The target was an ArsR/SmtB family metalloregulatory transcription factor from Actinomycetes, with the sequence: MHILARLREGPCAVGDLAEAVGMEASACSHQLRLLRNLGLVTGERHGRSIVYALYDNHVAELLDQALFHVEHLRMGIRDSAAAPAAVAAD

The starting design was a 92-residue minibinder, with the sequence: SLQAHKRFMKRYKLGKLKNAIRYLEKQIAEGSDDKATFELLKSIALMLGANVYVFGPESEKPAVARLIRKIANAKSFKELLKYAKEIVAVAD

Co-folded model of the target and the binder:
């Protein structure tokens, strides 16, 4: 998901985040509220704006592991050449 | 220790998955058809499911992998909810 992926690169204010992921600022704010309610992001005041970040290093670990394992599923798990076609076709 | 961290992360990810399940139940109860919310929850379920797969015992991996593929192909909040609950049932 683009919001979490962008925040993995570092904290980001709502306006910059909305631009980075190609959505309206109000829609981005709505999704950030959902992510905050799920305990995946946090918002902190930074001068005149609220800067969002991943909730903690454990969320960052989950995101890194998800990206790594999706690639393994696509590339064929355990050196089996058959697995990538099954993942991609579904 | 690494083993304590792995046990913590298993409970941590299952807790986040249960939070997502509660939110999916809310979407269904409200009759939501918001595509952006659906795609976000699908992405979260995939992220958490992949983590359950990797850190779970080998005996769970075939079932969790199948459920991850079903989530990837899900087209409704009801389907997402069904498969997310099945992952929790397998791993919890």
């Amino acid at each position: 998901m683009h919001i979490l992926a962008r925040l993995r690169e570092g904290p980001c204010a709502v306006g910059d985040l909305a631009e980075a992921v190609g959505m309206e600022a109000s829609a981005c704010s709505h999704q950030l509220r959902l992510l905050r309610n799920l305990g995946l992001v946090t918002g902190e005041r930074h001068g005149r704006s609220i800067v969002y970040a991943l909730y903690d290093n454990h969320v960052a670990e989950l995101l890194d592991q998800a990206l790594f394992h999706v690639e393994h599923l696509r590339m064929g798990i355990r050196d089996s050449a058959a697995a990538p076609a099954a993942v991609a076709a579904d | 220790s690494l083993q304590a961290h792995k046990r913590f992360m298993k409970r941590y990810k299952l807790g986040k998955l249960k939070n997502a399940i509660r939110y999916l139940e809310k979407q269904i109860a409200e009759g939501s058809d918001d595509k952006a919310t659906f795609e976000l929850l699908k992405s979260i379920a995939l992220m958490l499911g992949a983590n359950v797969y990797v850190f779970g015992p080998e005996s769970e991996k075939p079932a969790v992998a199948r459920l991850i593929r079903k989530i990837a192909n899900a087209k409704s909040f009801k389907e997402l909810l069904k498969y997310a609950k099945e992952i929790v049932a397998v791993a919890d």

The site comprised two neighbouring hydrophobic patches on the target, one around Leu34, Leu35, Leu38 and Leu40, the other around Val59, Leu62, Leu63 and Ala66, bordered by Asp56, His58 and Glu61. The starting binder covered them with its first two helices. All structures and binding outcomes below were computed from a model of the interface, not measured.

The first step substituted Tyr12→Arg in binder helix 1, and the variant was predicted to bind far less strongly than the start, which remained the incumbent. Tyr12 had hydrogen-bonded to target Asp56 while resting against His58, Val59 and Leu62. With arginine, the binder could not be placed reliably. A flexible cation, although able in principle to pair with aspartate, probably could not replace the ring's packing.

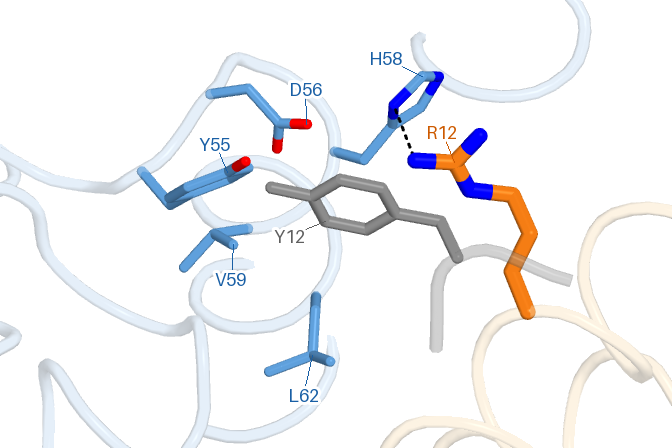
Tyr12→Arg is shown with the old side chain in gray, the new one in orange, and target Asp56, His58, Val59 and Leu62 in blue. Here and below, any dashes link polar atoms that lie close in one sampled model; the text follows the consensus of the predictions, so the two can differ.

With Leu40→Asp/Asn51→Glu/Val54→Leu in helix 2, predicted engagement was far worse, and the set was discarded. Binder Leu40 had lain against target Gln31, Leu34 and Leu35, binder Asn51 had hydrogen-bonded to the backbone of target Leu62, and binder Val54 had touched target His69. No dependable arrangement emerged for the variant. Burying carboxylates against leucines was a plausible cost, but no single substitution could be blamed.

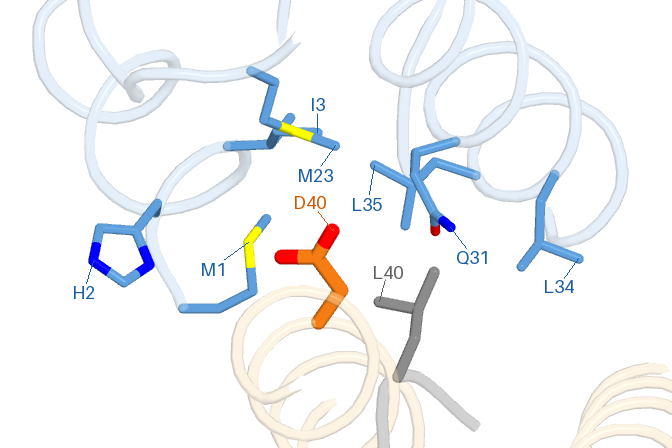
Leu40→Asp is shown near target Gln31, Leu34 and Leu35.

The effect of Phe8→Leu/Ile44→Met was to reduce predicted binding sharply, so the start was again retained. Phe8 had leaned on target His58, and Ile44, in helix 2, had nestled among target Leu35, Leu38 and Leu40. The new complex was too uncertain to interpret, leaving open whether the lost aromatic ring, the lost branched shape or both mattered.

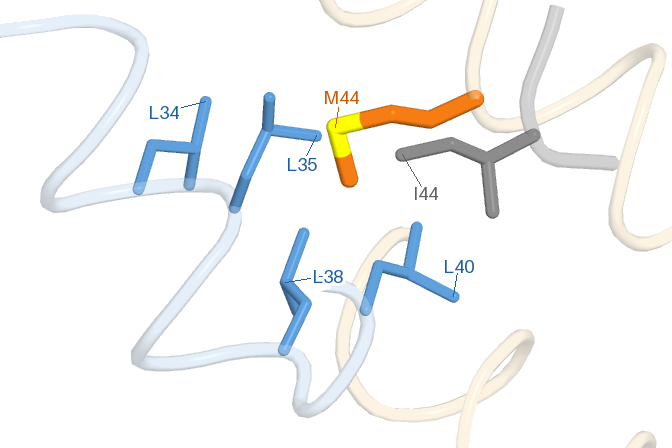
Ile44→Met is shown with target Leu34, Leu35, Leu38 and Leu40.

Computed affinity following Tyr23→Glu turned out far higher, and this variant became the incumbent. The helix 1 glutamate lay against target Leu34 and Leu38, as the tyrosine had, while binder Ile68 gained a contact with target Leu73. A smaller, polar side chain may have suited the rim of the patch, although the unchanged local contacts did not explain so large a gain.

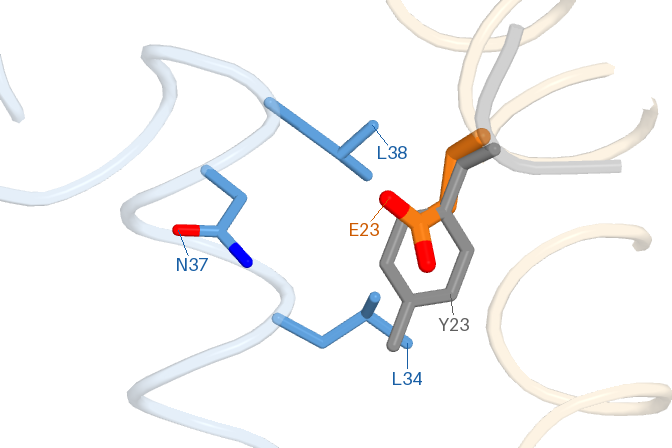
Tyr23→Glu is shown beside target Leu34, Asn37 and Leu38.

In the next step, the Leu40→Met/Tyr53→Trp/Phe55→His variant appeared in the model to bind about as strongly as the incumbent, and was not adopted. Along helix 2, Met40 kept the contacts with target Gln31, Leu34 and Leu35, and Trp53 kept that with target Leu73. His55 lost its predecessor's hold on target Gln65, whereas binder Arg69 reached target Gly76. Position 40 thus seemed to tolerate another hydrophobic residue of similar size.

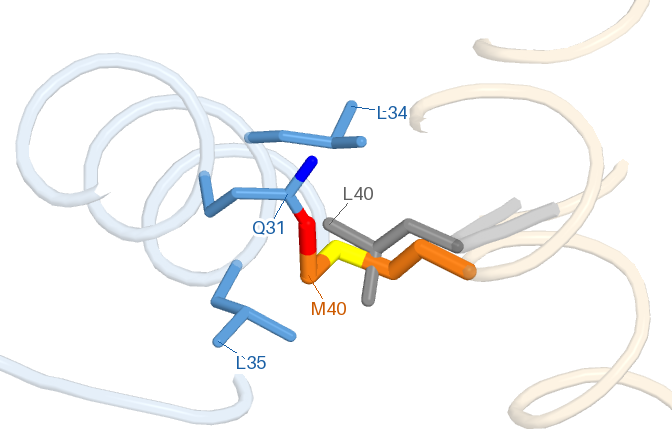
Leu40→Met is shown with target Gln31, Leu34 and Leu35.

With Met9→Glu/Ala20→Leu in helix 1, the target was predicted to be engaged better, and both substitutions were carried forward. Leu20 settled against target Leu38, which alanine had only grazed, and binder Glu23 gained a hydrogen bond to target Asn37. Glu9 gave up methionine's packing against target His58, Glu61 and Leu62 and brought a like charge near Glu61. Binder Tyr12 and Leu41 also lost contact with target Val59 and Leu38, respectively. The gains around Leu20 plausibly outweighed these losses, though neither substitution was tested alone.

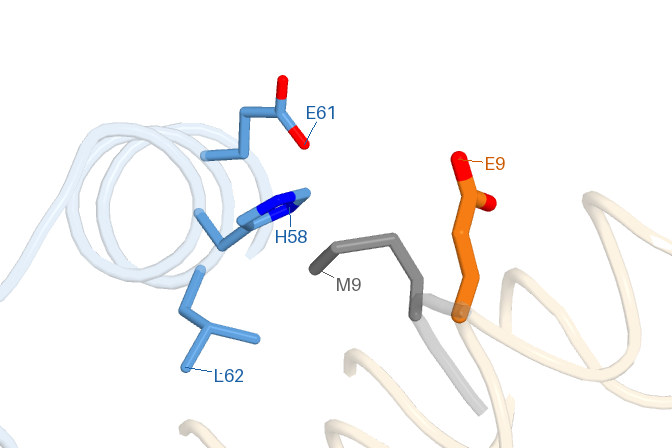
Met9→Glu is shown near target His58, Glu61 and Leu62.

Introducing Arg22→Leu/Leu48→Tyr/Ala72→Glu reduced modelled binding, and the incumbent stood. Position 22 made no lasting target contact in either form. Tyr48 pressed against target Leu40 and Leu62, where leucine had only brushed the latter, and Glu72 in helix 3 turned a packing contact with target Arg74 into a salt bridge. However, binder Asn19 lost its hydrogen bond and packing with target Leu38, and binder Glu23 its bond to target Asn37. The new contacts may have come at the expense of the seating of helix 1.

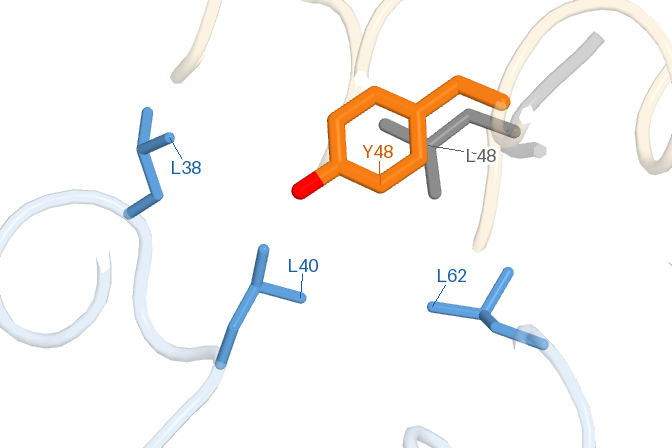
Leu48→Tyr is shown with target Leu38, Leu40 and Leu62.

Predicted affinity following Gln27→Trp/Leu46→Arg/Ala50→Val was essentially unchanged, and the set was dropped. Trp27 lay against target His30 and Leu34, and Val50 against target His69, where the old residues had made only glancing contacts. Arg46 traded leucine's packing against target Val70 for a light touch on Met75, Gly76 and Ile77. The binder shifted, bringing its Leu48 onto target Leu62 and its Tyr53 off target Leu73, so gains and losses apparently cancelled.

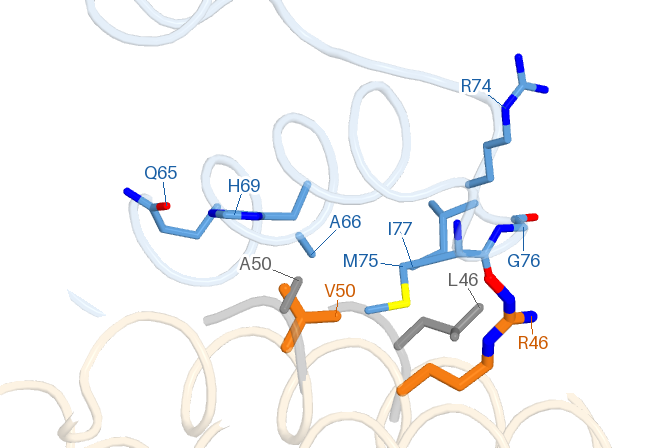
Leu46→Arg and Ala50→Val are shown with target His69, Met75, Gly76 and Ile77.

The Leu20→Phe/Tyr53→Met/Ala72→Trp variant was predicted to bind less strongly than the incumbent and was set aside. Phe20 still met target Leu38, and Trp72 added target Ile77 to the existing contact with Arg74, but Met53 lost tyrosine's contact with target Leu73. Binder Glu23 let go of target Leu34 and Asn37, while binder Asn19 bonded to the Asn37 backbone. The bulkier ring at position 20 may have displaced Glu23, one helical turn away.

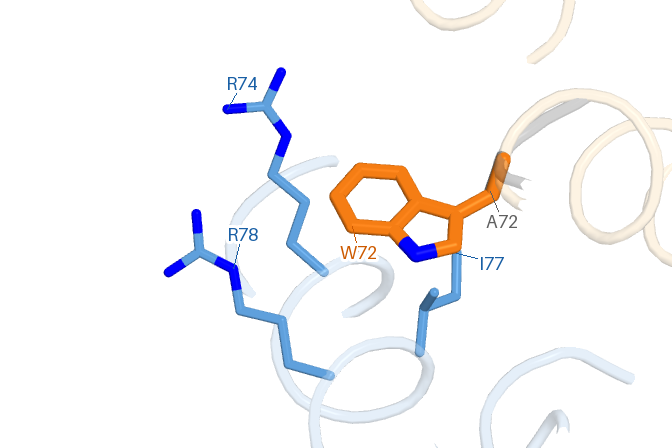
Ala72→Trp is shown with target Arg74, Ile77 and Arg78, the old binder being overlaid on the new pose.

With Asn19→Arg in place, the target was engaged about as well in the model, and asparagine was retained. Both helix 1 side chains rested on target Leu38, and the hydrogen bond moved from the backbone of that residue to the backbone of Asn37. Either polar side chain seemed able to serve this end of the target helix.

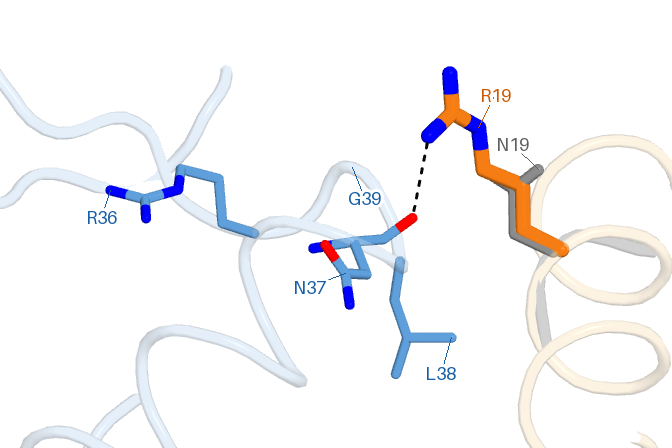
Asn19→Arg is shown beside target Arg36, Asn37, Leu38 and Gly39.

The effect of Tyr12→Trp/Lys16→Ala/Ala72→Trp was a large fall in predicted binding, and none was kept. Trp12 covered target His58, Val59 and Leu62 but lacked tyrosine's hydrogen bond to Asp56, and Ala16 lost lysine's bond to the backbone of target Gly39. Position 72 stayed against target Arg74. Binder Leu48 gained contact with target Leu62, and binder Met47 lost it with target Leu40. The added packing probably failed to repay the missing hydrogen bonds, whose contributions were not separated.

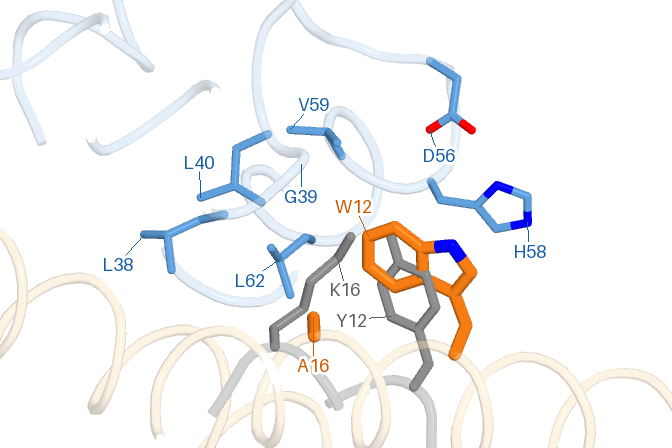
Tyr12→Trp and Lys16→Ala are shown with target Gly39, Asp56, His58, Val59 and Leu62.

Computed affinity following Lys13→Ala/Ala50→Ile/Phe55→Ser turned out higher, making this variant the incumbent. Ile50 fitted against target Ala66 and His69, whereas alanine had only skimmed Val70 and Leu73. Ala13 kept little of lysine's contact with target Leu62, and Ser55 no longer held target Gln65. The binder repositioned, its Tyr12 regaining target Val59 and its Lys16 lying against target Gly39 and Leu40. Added bulk at position 50 and trimming elsewhere may together have allowed a closer fit.

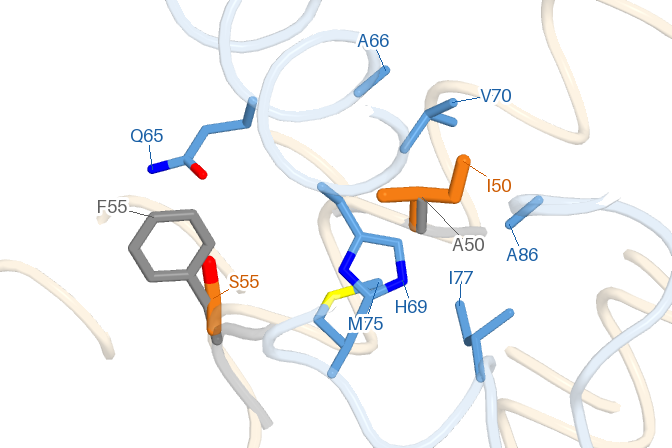
Ala50→Ile and Phe55→Ser are shown with target Gln65, Ala66, His69 and Val70.

The Tyr53→Leu variant appeared in the model to bind about as strongly as the incumbent, which was kept. Both side chains merely grazed target His69, suggesting that this helix 2 position contributed little in the current arrangement.

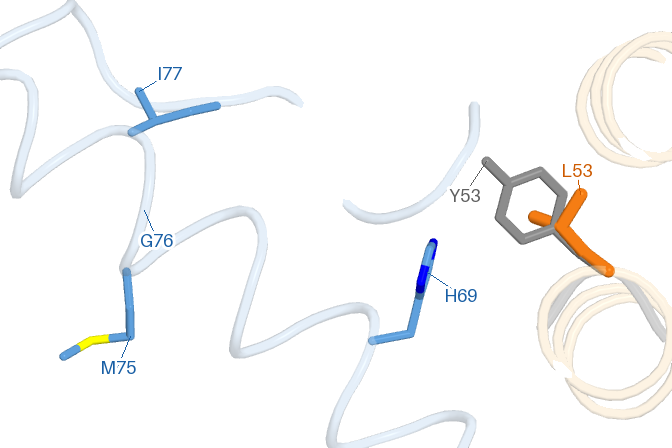
Tyr53→Leu is shown near target His69, Met75, Gly76 and Ile77.

With Thr37→Arg/Asn51→Met in helix 2, predicted engagement was worse, and the pair was rejected. Arg37 still touched target Leu34, but lost threonine's hydrogen bond to target His30 and approached the like charge of target Arg33. Met51 lay against target Leu62 and Gln65 without asparagine's bond to the Leu62 backbone. Either lost bond, or the repulsion, could have caused the decline.

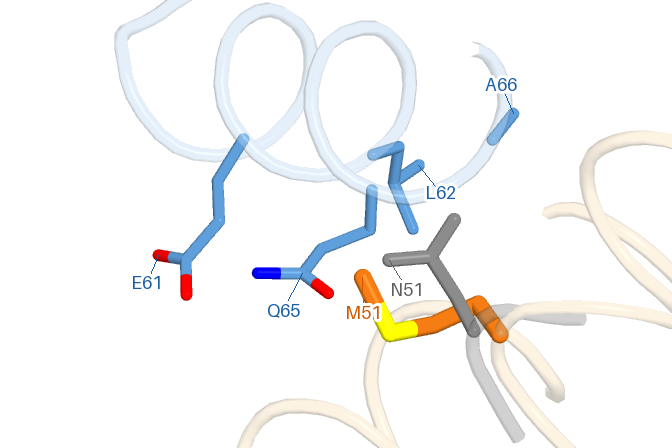
Asn51→Met is shown with target Glu61, Leu62, Gln65 and Ala66.

Introducing Gln3→Glu/Ser43→Glu/Asp92→Gln left predicted binding much as it was, and the incumbent stayed. Binder positions 3 and 92 had no persistent target contact before or after. Glu43 in helix 2 kept serine's contact with target Met1 and added a hydrogen bond to its backbone, perhaps of little value at a mobile chain end.

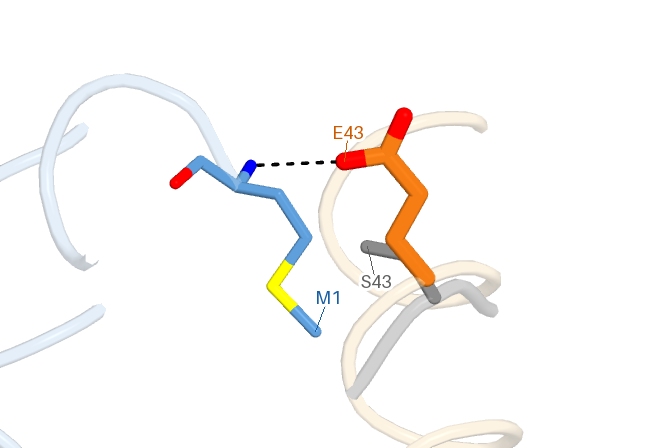
Ser43→Glu is shown beside target Met1.

Modelled affinity following Tyr12→Ser was lower, so tyrosine was retained. Serine maintained neither the hydrogen bond to target Asp56 nor the packing against His58, Val59 and Leu62. A hydroxyl alone seemed insufficient without a ring to carry it across the interface.

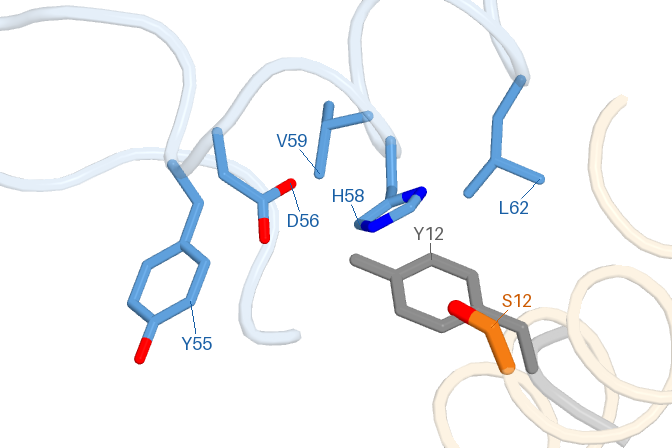
Tyr12→Ser is shown with target Asp56, His58, Val59 and Leu62.

The best design overall carried Met9→Glu/Lys13→Ala/Ala20→Leu/Tyr23→Glu/Ala50→Ile/Phe55→Ser. It had a confidently modelled interface and was predicted to bind far better than the start. Its sequence was: SLQAHKRFEKRYALGKLKNLIRELEKQIAEGSDDKATFELLKSIALMLGINVYVSGPESEKPAVARLIRKIANAKSFKELLKYAKEIVAVAD

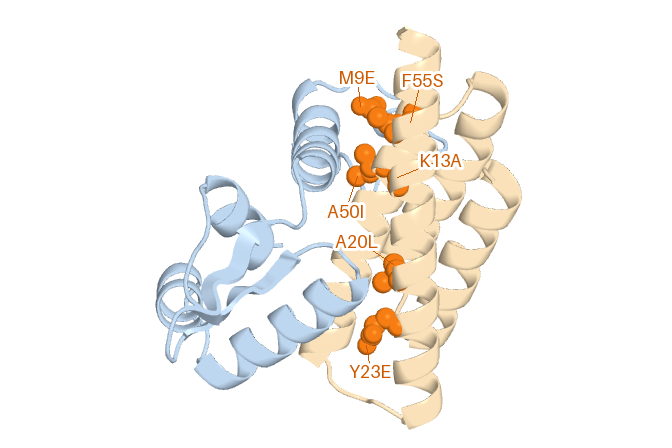
The final complex is shown with the target in pale blue, the binder in pale orange and the side chains differing from the start as orange spheres.

Overall, the predictions favored hydrophobic coverage of the target's leucine-rich patches, framed by hydrogen bonds. On binder helix 1, the clearest preferences were tyrosine at position 12, combining ring packing with a bond to target Asp56, and glutamate over tyrosine at position 23, beside target Asn37. Position 19 accepted asparagine or arginine. Combined substitutions gave less direct support to binder Phe8, Lys16 and Leu20 and, on helix 2, to leucine or methionine at 40, isoleucine at 44 and 50, and the hydrogen-bonding Thr37 and Asn51. Binder Met47 spanned both patches but was never varied, while small residues sufficed at 13 and 55.

The predictions disfavored variants that replaced binder Tyr12, put carboxylates at binder positions 40 and 51 together, or gained bulk while losing hydrogen bonds around target Asn37 to Gly39. Variants with extra peripheral contacts at binder positions 27, 43 or 72 showed no predicted advantage.